# Design review of a nanobody against ribosomal protein bL21

The starting design was a 123-residue nanobody (VHH), modelled with all three CDRs against a patch of β-strands on large ribosomal subunit protein bL21 from Clostridium perfringens. All structures and binding effects described here were computed, and none was measured.

Target sequence: MYAVLTTGGKQYRVQEGDVLFVEKLNAEVDSTVELTEVLAVAKDGEIKVGAPVVEGAKVVAKVLAQGKAKKVVVFKYKRKKDYRRKNGHRQPYTKIVIEKIEA

Starting design: EVKLVESGGGLVQPGGSLRLSCAASGGNFRYAWMGWYRQTPGKQRDLVADIFLYRKINYGDSVKGRFTISRDNTKNTVYLQMNSLKPEDTAVYYCARRERIVYAGGPYEIDYWGQGTQVTVSS

Here is the predicted structure of the unmutated complex.
């Protein structure tokens, strides 16, 4: 069983127990968040595909940490030269774990 | 740093019981897939049981109904209660922690293993 969800402008294919580093979510550490932008759910050999989202589907996740990390590499390259930009390379993120996929 | 230390293995007669323990260190134990695998020489490690949270539990077909996996998140410990042991259960038993980290470019899997504990079932 897996789901395809979108958050922070990015898509993730997730299973229960997966850890994600997503764009910052406005939630306390140890709180539960529900991600409802579920584009597809695969279960028991069948795939439900949303148009654009699968109605009634959600992904329940636990917030493990709020932080800043060097995930800026995906977003930030404006130049080919290898020079350093401190603090501009650290972007806020939320670390979550997928507790349950409800479809 | 994740560290896993197994205990409770030994020699036991057919039909006997053993309880394996795995003491874990490292953050987020509560939200990790924890499991037991076993290996005989020359073969790959086979799943015995795994557990996510207190509710998602899987067993290998050959141990279902005889073995019980459990966890105690206050002690960061995973257990394997092994009943009705058979000679075929003879193996090295490994505690494992499995993490699957998903980023936009695809998943990355990290497996952590203990040192293993020998279980021998013979007369």
């Amino acid at each position: 069983m897996y789901a395809v969800l979108t958050t922070g402008g990015k898509q993730y294919r997730v299973q229960e127990g997966d850890v994600l580093f997503v764009e910052k979510l406005n939630a306390e550490v140890d709180s539960t968040v529900e991600l409802t932008e579920v584009l597809a759910v695969a279960k028991d050999g069948e795939i439900k595909v949303g148009a654009p989202v699968v109605e009634g589907a959600k992904v329940v996740a636990k917030v493990l940490a709020q932080g800043k990390a060097k995930k800026v590499v995906v977003f930030k390259y404006k130049r080919k030269k290898d020079y350093r930009r401190k603090n501009g390379h650290r972007q806020p993120y939320t670390k979550i774990v997928i507790e349950k996929i409800e479809a | 740093e994740v560290k896993l230390v197994e205990s409770g293995g030994g020699l036991v007669q057919p039909g006997g019981s053993l309880r394996l323990s795995c003491a874990a260190s490292g953050g987020n134990f509560r939200y990790a897939w924890m499991g037991w695998y076993r290996q005989t020489p020359g073969k790959q490690r086979d799943l015995v049981a795994d557990i996510f949270l207190y509710r998602k539990i899987n067993y290998g077909d050959s141990v279902k109904g005889r073995f019980t996996i459990s966890r105690d998140n206050t002690k960061n410990t995973v257990y394997l209660q092994m009943n009705s042991l058979k000679p075929e259960d003879t193996a090295v038993y490994y505690c494992a922690r499995r993490e699957r980290i998903v980023y936009a470019g695809g998943p990355y899997e990290i497996d952590y293993w203990g040192q293993g504990t020998q279980v021998t079932v013979s007369s």

Residues were numbered sequentially along each chain, without an antibody scheme. In the binder's CDR3, Arg100 and Val102 made backbone-to-backbone hydrogen bonds with target Val19. Arg100 also formed a salt bridge with target Asp18, Ile101 rested on target Phe21, and Val102 sat against target Tyr12, Asp18 and Leu20.

In CDR1, Tyr31 lay across target Lys62, Leu64 and Val97, and Trp33 hydrogen-bonded to the backbone of target Glu16. In CDR2, Phe52 covered target Gly17 and Glu99, Arg55 hydrogen-bonded to that glutamate's backbone, and Lys56 formed a salt bridge with target Glu16.

Each step modified, and was compared with, the best design so far, called the template. All replacements were in the binder.

## Step 1: Val102 to phenylalanine, Ala104 to glutamine

Phenylalanine in place of Val102, with glutamine in place of Ala104, ranked far worse. Valine had fitted against target Tyr12, Asp18 and Leu20, while alanine only grazed target Lys10, Gln11 and Tyr12. No reliable pose emerged, so crowding by either larger side chain was only a plausible explanation.

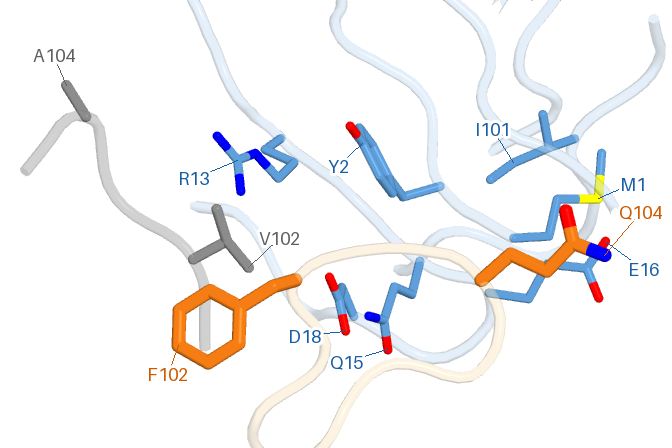
Phe102 and Gln104 overlaid on the template's pose near target Arg13, Gln15 and Asp18, with old side chains gray, new ones orange and target residues blue. Each close-up shows one of several predicted models, with close polar atoms joined by dashes; only those that persist from model to model count as bonds in the text.

## Step 2: Val102 to tryptophan

With tryptophan in place of Val102, the design was predicted to bind far worse. Its placement on the target became uncertain. The indole probably needed more room than target Tyr12 and Leu20 allowed while the backbone stayed bonded to target Val19.

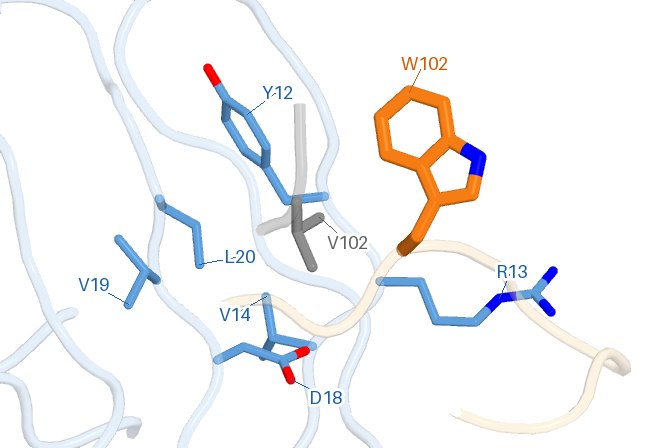
Trp102 superimposed on the template's pose beside target Tyr12, Asp18, Val19 and Leu20.

## Step 3: Arg100 to threonine, Ala104 to glutamine

Threonine in place of Arg100 and glutamine in place of Ala104 together ranked far worse. No dependable complex was obtained. Short, neutral threonine could not reproduce the salt bridge to target Asp18, although the glutamine may have shared responsibility.

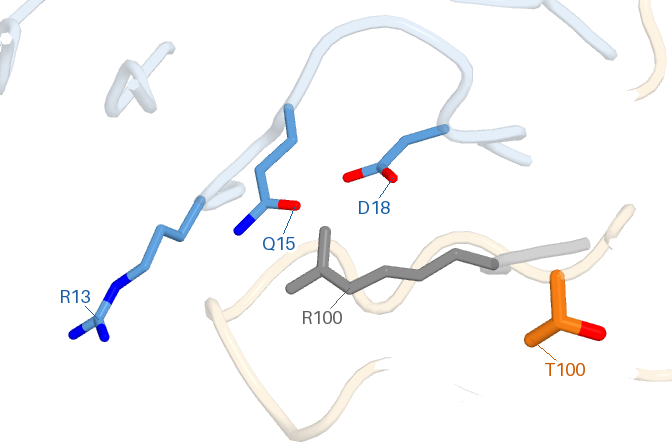
Thr100 laid onto the template's pose near target Arg13, Gln15 and Asp18.

## Step 4: Tyr31 to valine

The design ranked worse with valine in place of Tyr31. The ring had spanned target Lys62, Leu64 and Val97, a broad surface of aliphatic carbon. Valine was hydrophobic but probably too short to cover it; its own contacts could not be established.

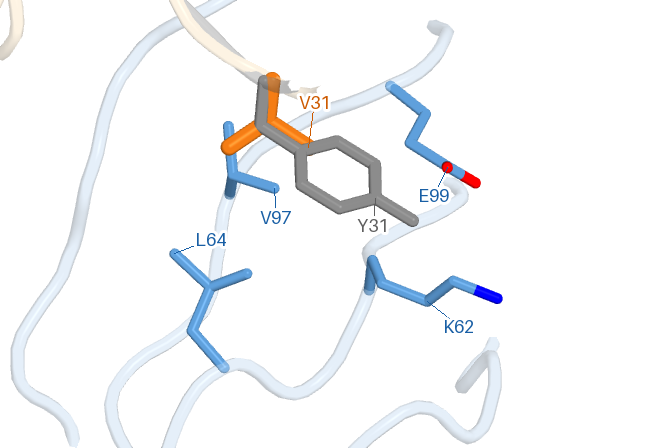
Val31 overlaid on the template's pose by target Lys62, Leu64 and Val97.

## Step 5: Tyr31 to glutamate, Phe52 to valine

Predicted binding was far worse with glutamate in place of Tyr31 and valine in place of Phe52. The pose was unresolved. In the old arrangement, a carboxylate would have faced nonpolar target Leu64 and Val97, and target Gly17 would have lost its aromatic cover. Either could have been costly.

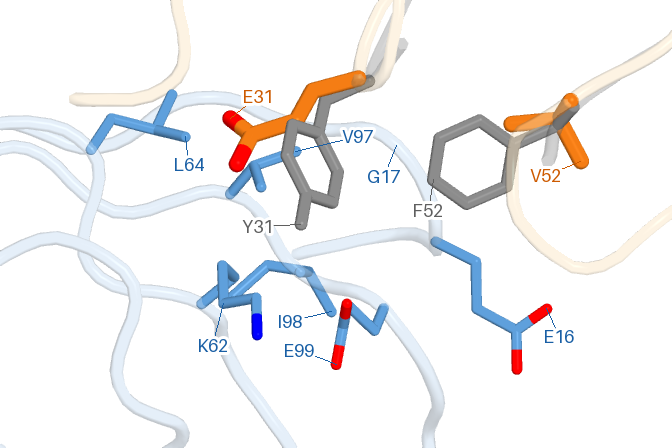
Glu31 and Val52 superimposed on the template's pose near target Gly17, Leu64, Val97 and Glu99.

## Step 6: Tyr31 to phenylalanine, Ile101 to leucine

A variant carrying phenylalanine in place of Tyr31 and leucine in place of Ile101 ranked far worse. One replacement removed a hydroxyl from the ring beside target Lys62, and the other moved a branch point beside target Phe21. Without a trustworthy pose, the contacts did not explain so large a loss from such conservative changes.

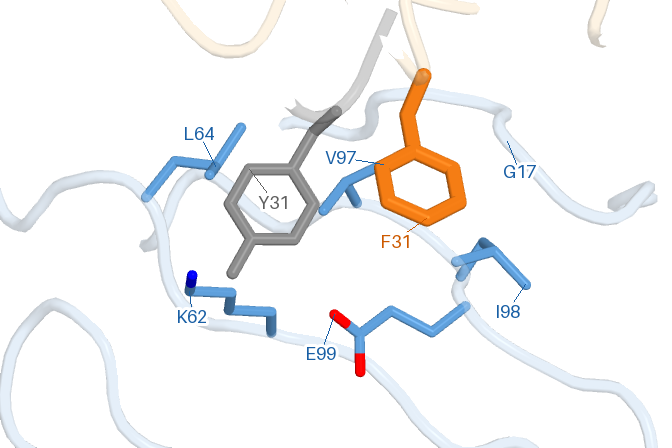
Phenylalanine in place of Tyr31, with target Lys62, Leu64 and Val97.

## Step 7: Val102 to proline

Proline in place of Val102 was predicted to bind far worse. No clear binding mode remained. Proline lacks an amide hydrogen and restricts the backbone, so it probably disrupted the pairing that valine had made with target Val19.

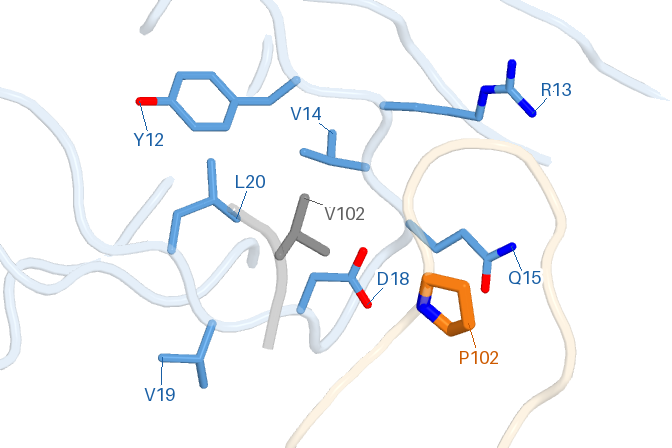
Pro102 laid onto the template's pose beside target Tyr12, Val19 and Leu20.

## Step 8: Arg55 to glycine

With glycine in place of Arg55, the nanobody ranked worse. The side chain that had reached the backbone of target Glu99 was gone, and the variant could not be placed reliably. Glycine may also have loosened CDR2, so the missing hydrogen bond was not necessarily the cause.

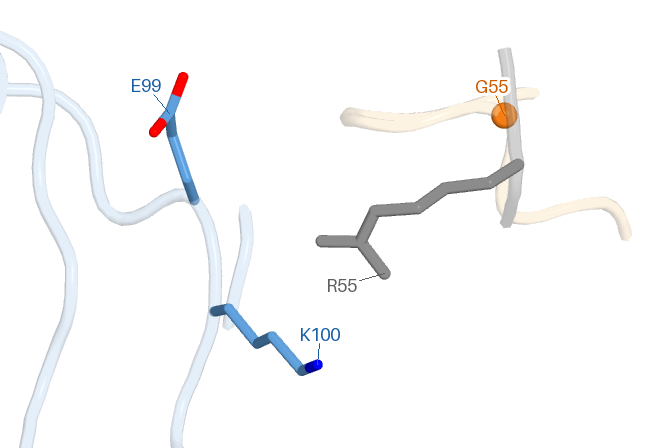
Gly55 overlaid on the template's pose near target Glu99 and Lys100.

## Step 9: Phe52 to tyrosine, Leu53 to histidine

Tyrosine in place of Phe52, paired with histidine in place of Leu53, ranked worse. Phenylalanine had lain against target Gly17 and Glu99, and leucine had just brushed the latter. Both replacements added polar groups that may have lacked partners, but the new geometry was too uncertain to tell.

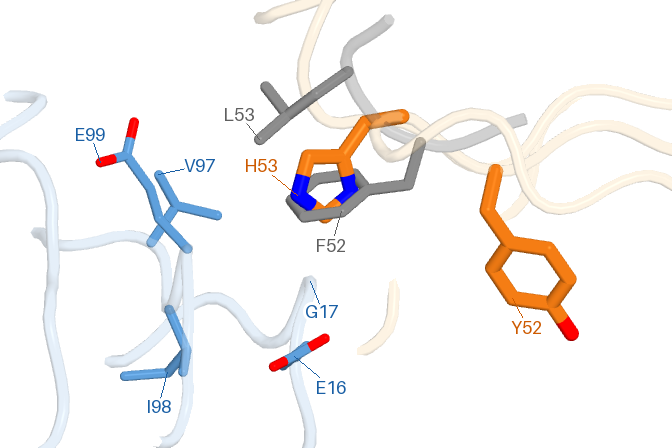
Tyr52 and His53 in the binder, with target Glu16, Gly17 and Glu99.

## Step 10: Leu53 to tryptophan, Arg55 to asparagine

The combination of tryptophan in place of Leu53 and asparagine in place of Arg55 was predicted to bind worse. Both original residues had bordered target Glu99, and the variant found no convincing pose. Added bulk at 53 or shorter reach at 55 could have contributed.

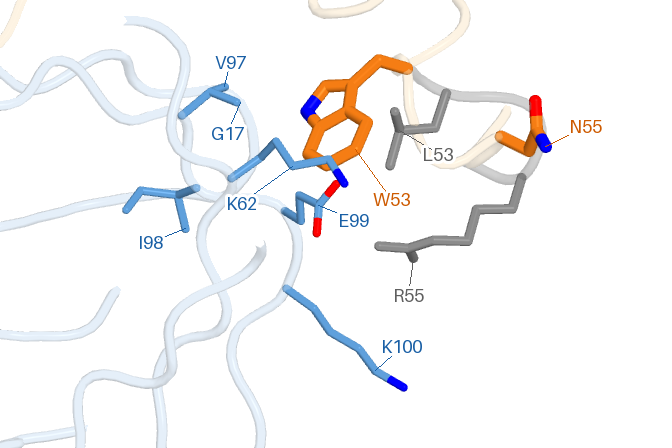
Trp53 and Asn55 superimposed on the template's pose near target Ile98, Glu99 and Lys100.

## Step 11: Phe52 to tyrosine, Val102 to tryptophan

The ranking was far worse with tyrosine in place of Phe52 and tryptophan in place of Val102. New contacts could not be assigned. Tryptophan alone had caused a large loss in step 2, presumably by crowding target Tyr12 and Leu20, so little was learned about the tyrosine.

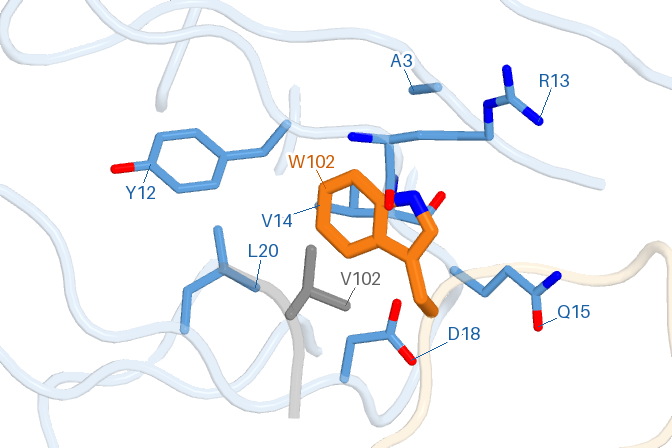
Trp102 laid onto the template's pose among target Tyr12, Val14, Asp18 and Leu20.

## Step 12: Glu99 to aspartate

Aspartate in place of the binder's own Glu99 ranked far worse. The glutamate had made no steady contact with the target, and the variant's pose was doubtful, so contacts offered no explanation. Its length may have helped support CDR3 just ahead of Arg100.

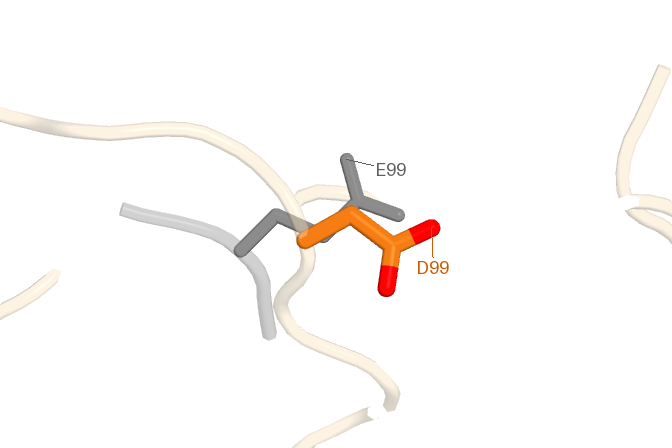
Binder Asp99 overlaid on the template's pose, with no target residue near enough to draw.

## Step 13: Lys56 to histidine, Val102 to alanine

With histidine in place of Lys56 and alanine in place of Val102, binding was predicted to be worse. The complex was poorly defined. Mostly neutral histidine was unlikely to keep the salt bridge to target Glu16, and alanine offered less surface to target Tyr12 and Leu20. The two effects could not be separated.

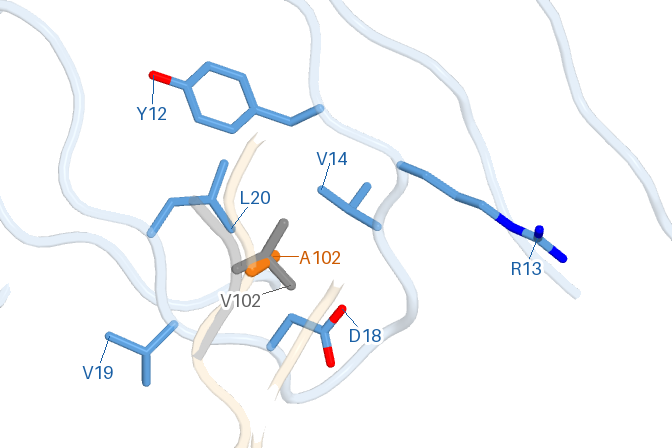
Alanine in place of Val102, with target Tyr12, Asp18 and Leu20.

## Step 14: Leu53 to isoleucine

Isoleucine in place of Leu53 ranked about the same. It settled against target Glu99, which leucine had only skimmed, while binder Arg55 lost its hydrogen bond to that residue's backbone. The changes may have cancelled, or both may have mattered little. The starting design remained the template.

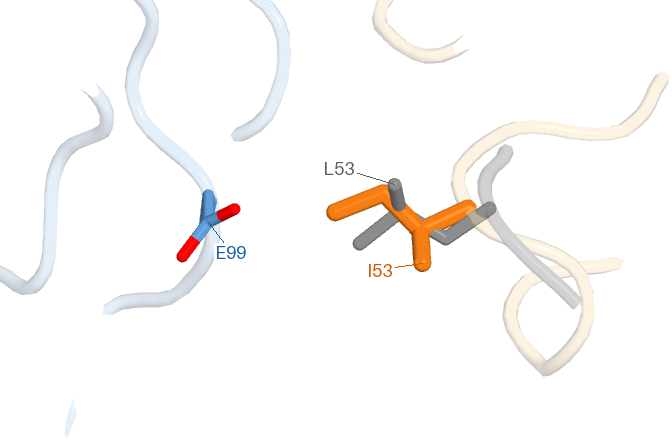
Isoleucine in place of Leu53, beside target Glu99.

## Step 15: Arg100 to tryptophan

The variant with tryptophan in place of Arg100 ranked worse. Arginine had both leaned on target Asp18 and paired with its charge. No firm pose was found, but tryptophan, like threonine earlier, was neutral, suggesting that this site preferred a cation.

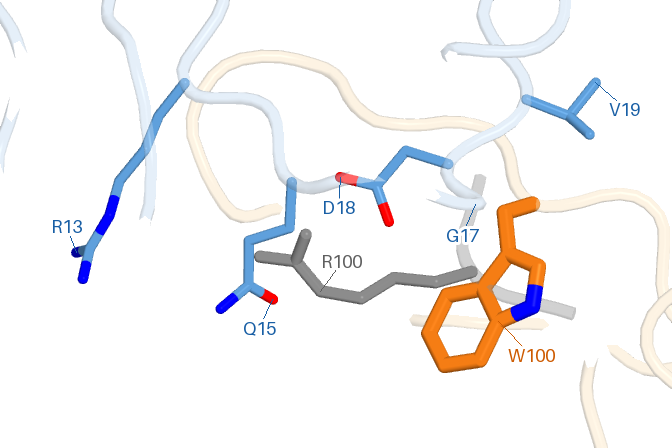
Tryptophan in place of Arg100, near target Gln15, Asp18 and Val19.

## Step 16: Tyr54 to threonine, Ala104 to proline

Threonine in place of Tyr54, with proline in place of Ala104, ranked better, and both entered the template. Proline sat against target Lys10 and Tyr12, which alanine had scarcely reached, and its ring may also have steadied CDR3. Position 54 made no lasting target contact before or after, though a contribution could not be excluded. The gain came despite loss of the hydrogen bond from binder Arg55 to target Glu99.

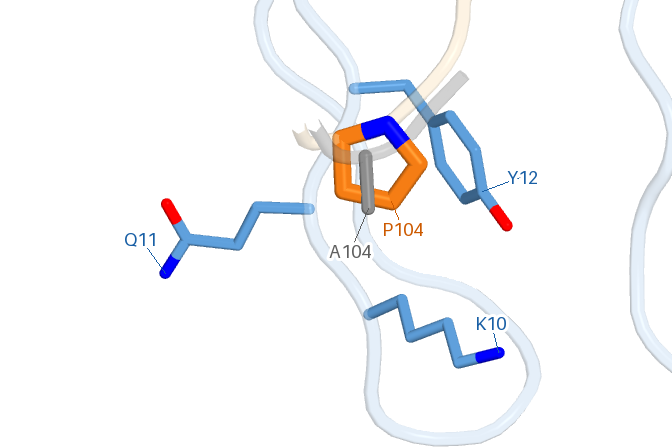
Proline in place of Ala104, with target Lys10, Gln11 and Tyr12.

## Step 17: Tyr31 to isoleucine, Phe52 to serine

A design with isoleucine in place of Tyr31 and serine in place of Phe52 was predicted to bind far worse. In this template, Tyr31 had touched target Lys62, Val97 and Glu99, and Phe52 had covered target Glu16, Gly17 and Glu99. As in step 5, removing both rings left no credible pose, probably because smaller residues could not supply the same broad packing.

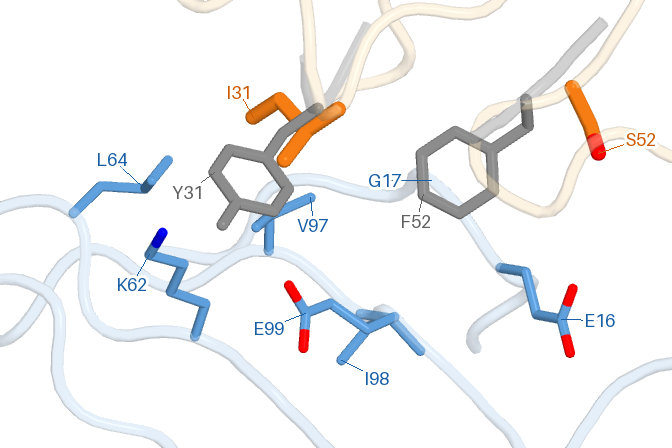
Ile31 and Ser52 in the binder, with target Glu16, Gly17, Lys62, Val97 and Glu99.

## Step 18: Lys56 to asparagine, Pro107 to alanine

With asparagine in place of Lys56 and alanine in place of Pro107, the design ranked far better and became the template. The salt bridge to target Glu16 gave way to a hydrogen bond, and binder Arg55 regained its bond to the backbone of target Glu99. A compact amide may have seated CDR2 more easily than flexible lysine. Neither residue at 107 held a target contact, but removing proline could have relaxed CDR3, so neither replacement earned sole credit.

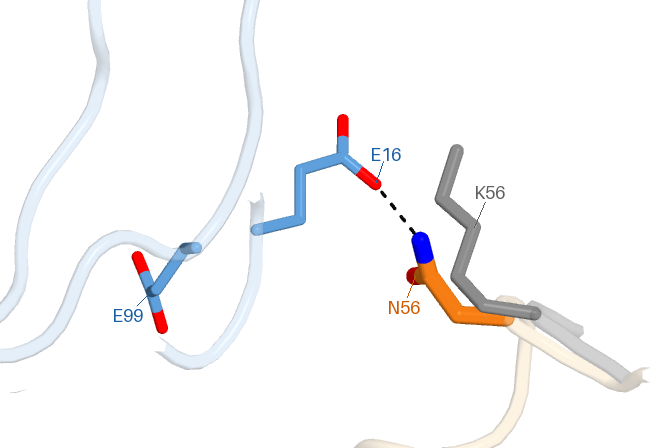
Asparagine in place of Lys56, with target Glu16 and Glu99.

## Step 19: Ile110 to tyrosine

Tyrosine in place of Ile110 was predicted to bind better and was carried forward. Neither side chain touched the target consistently, and binder Ile101 lost a contact it had made with target Val19 in the template. The contacts did not explain the gain; an effect on the shape of CDR3 was one possibility.

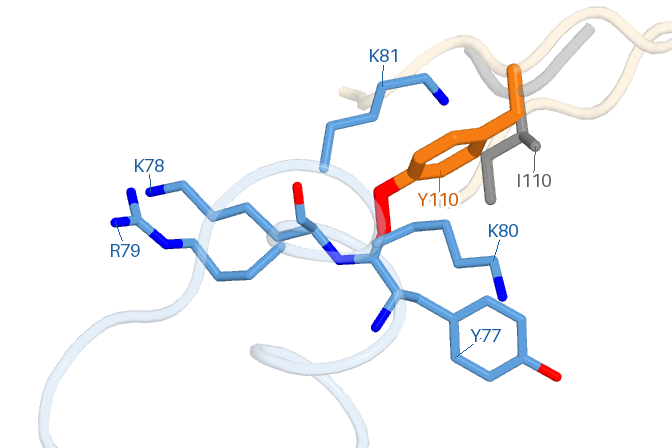
Tyrosine in place of Ile110, with the old binder laid onto the new pose and target Tyr77 through Lys81 drawn.

## The resulting design

The best design overall came from step 19 and carried Thr54, Asn56, Pro104, Ala107 and Tyr110. It ranked far better than the start, and its interface was predicted with confidence.

Final design: EVKLVESGGGLVQPGGSLRLSCAASGGNFRYAWMGWYRQTPGKQRDLVADIFLTRNINYGDSVKGRFTISRDNTKNTVYLQMNSLKPEDTAVYYCARRERIVYPGGAYEYDYWGQGTQVTVSS

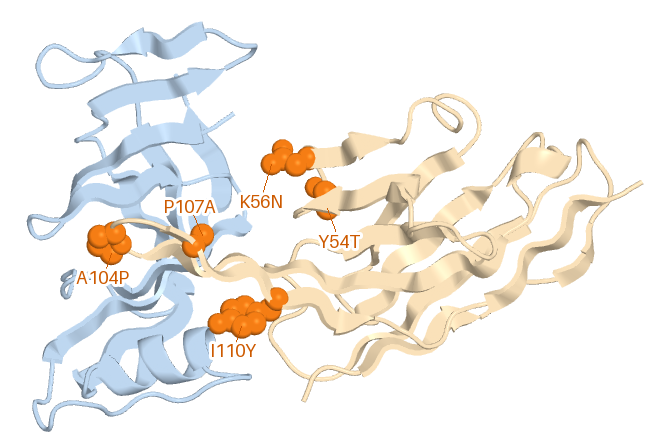
The whole final complex, with the target pale blue, the binder pale orange and side chains that differ from the start as orange spheres.

## What this target wanted from a binder

The predictions favored a CDR3 backbone paired with target Val19, with arginine at binder position 100 for target Asp18, isoleucine retained at 101 against target Phe21, and compact valine at 102 against target Tyr12 and Leu20. They also favored keeping the binder's aromatic Tyr31 over target Lys62, Leu64 and Val97, and Phe52 over target Gly17, although positions 52 and 101 were never changed alone.

Around that core, the best model had proline at binder position 104 against target Lys10 and Tyr12, and hydrogen bonds to target Glu16 from Asn56 and the untested Trp33. Position 53 accepted leucine or isoleucine. Arg55 ranked above glycine, although its hydrogen bond came and went and it finished near the like charge of target Lys100.

The predictions argued against aromatic residues or proline at binder position 102, neutral residues at 100, smaller side chains at 31 and 52, and shortening the binder's Glu99. That residue and Tyr110 both affected predicted binding without steadily touching the target, so the favored binder appeared to depend on the residues flanking its CDR3 contacts as well as on the contacts themselves.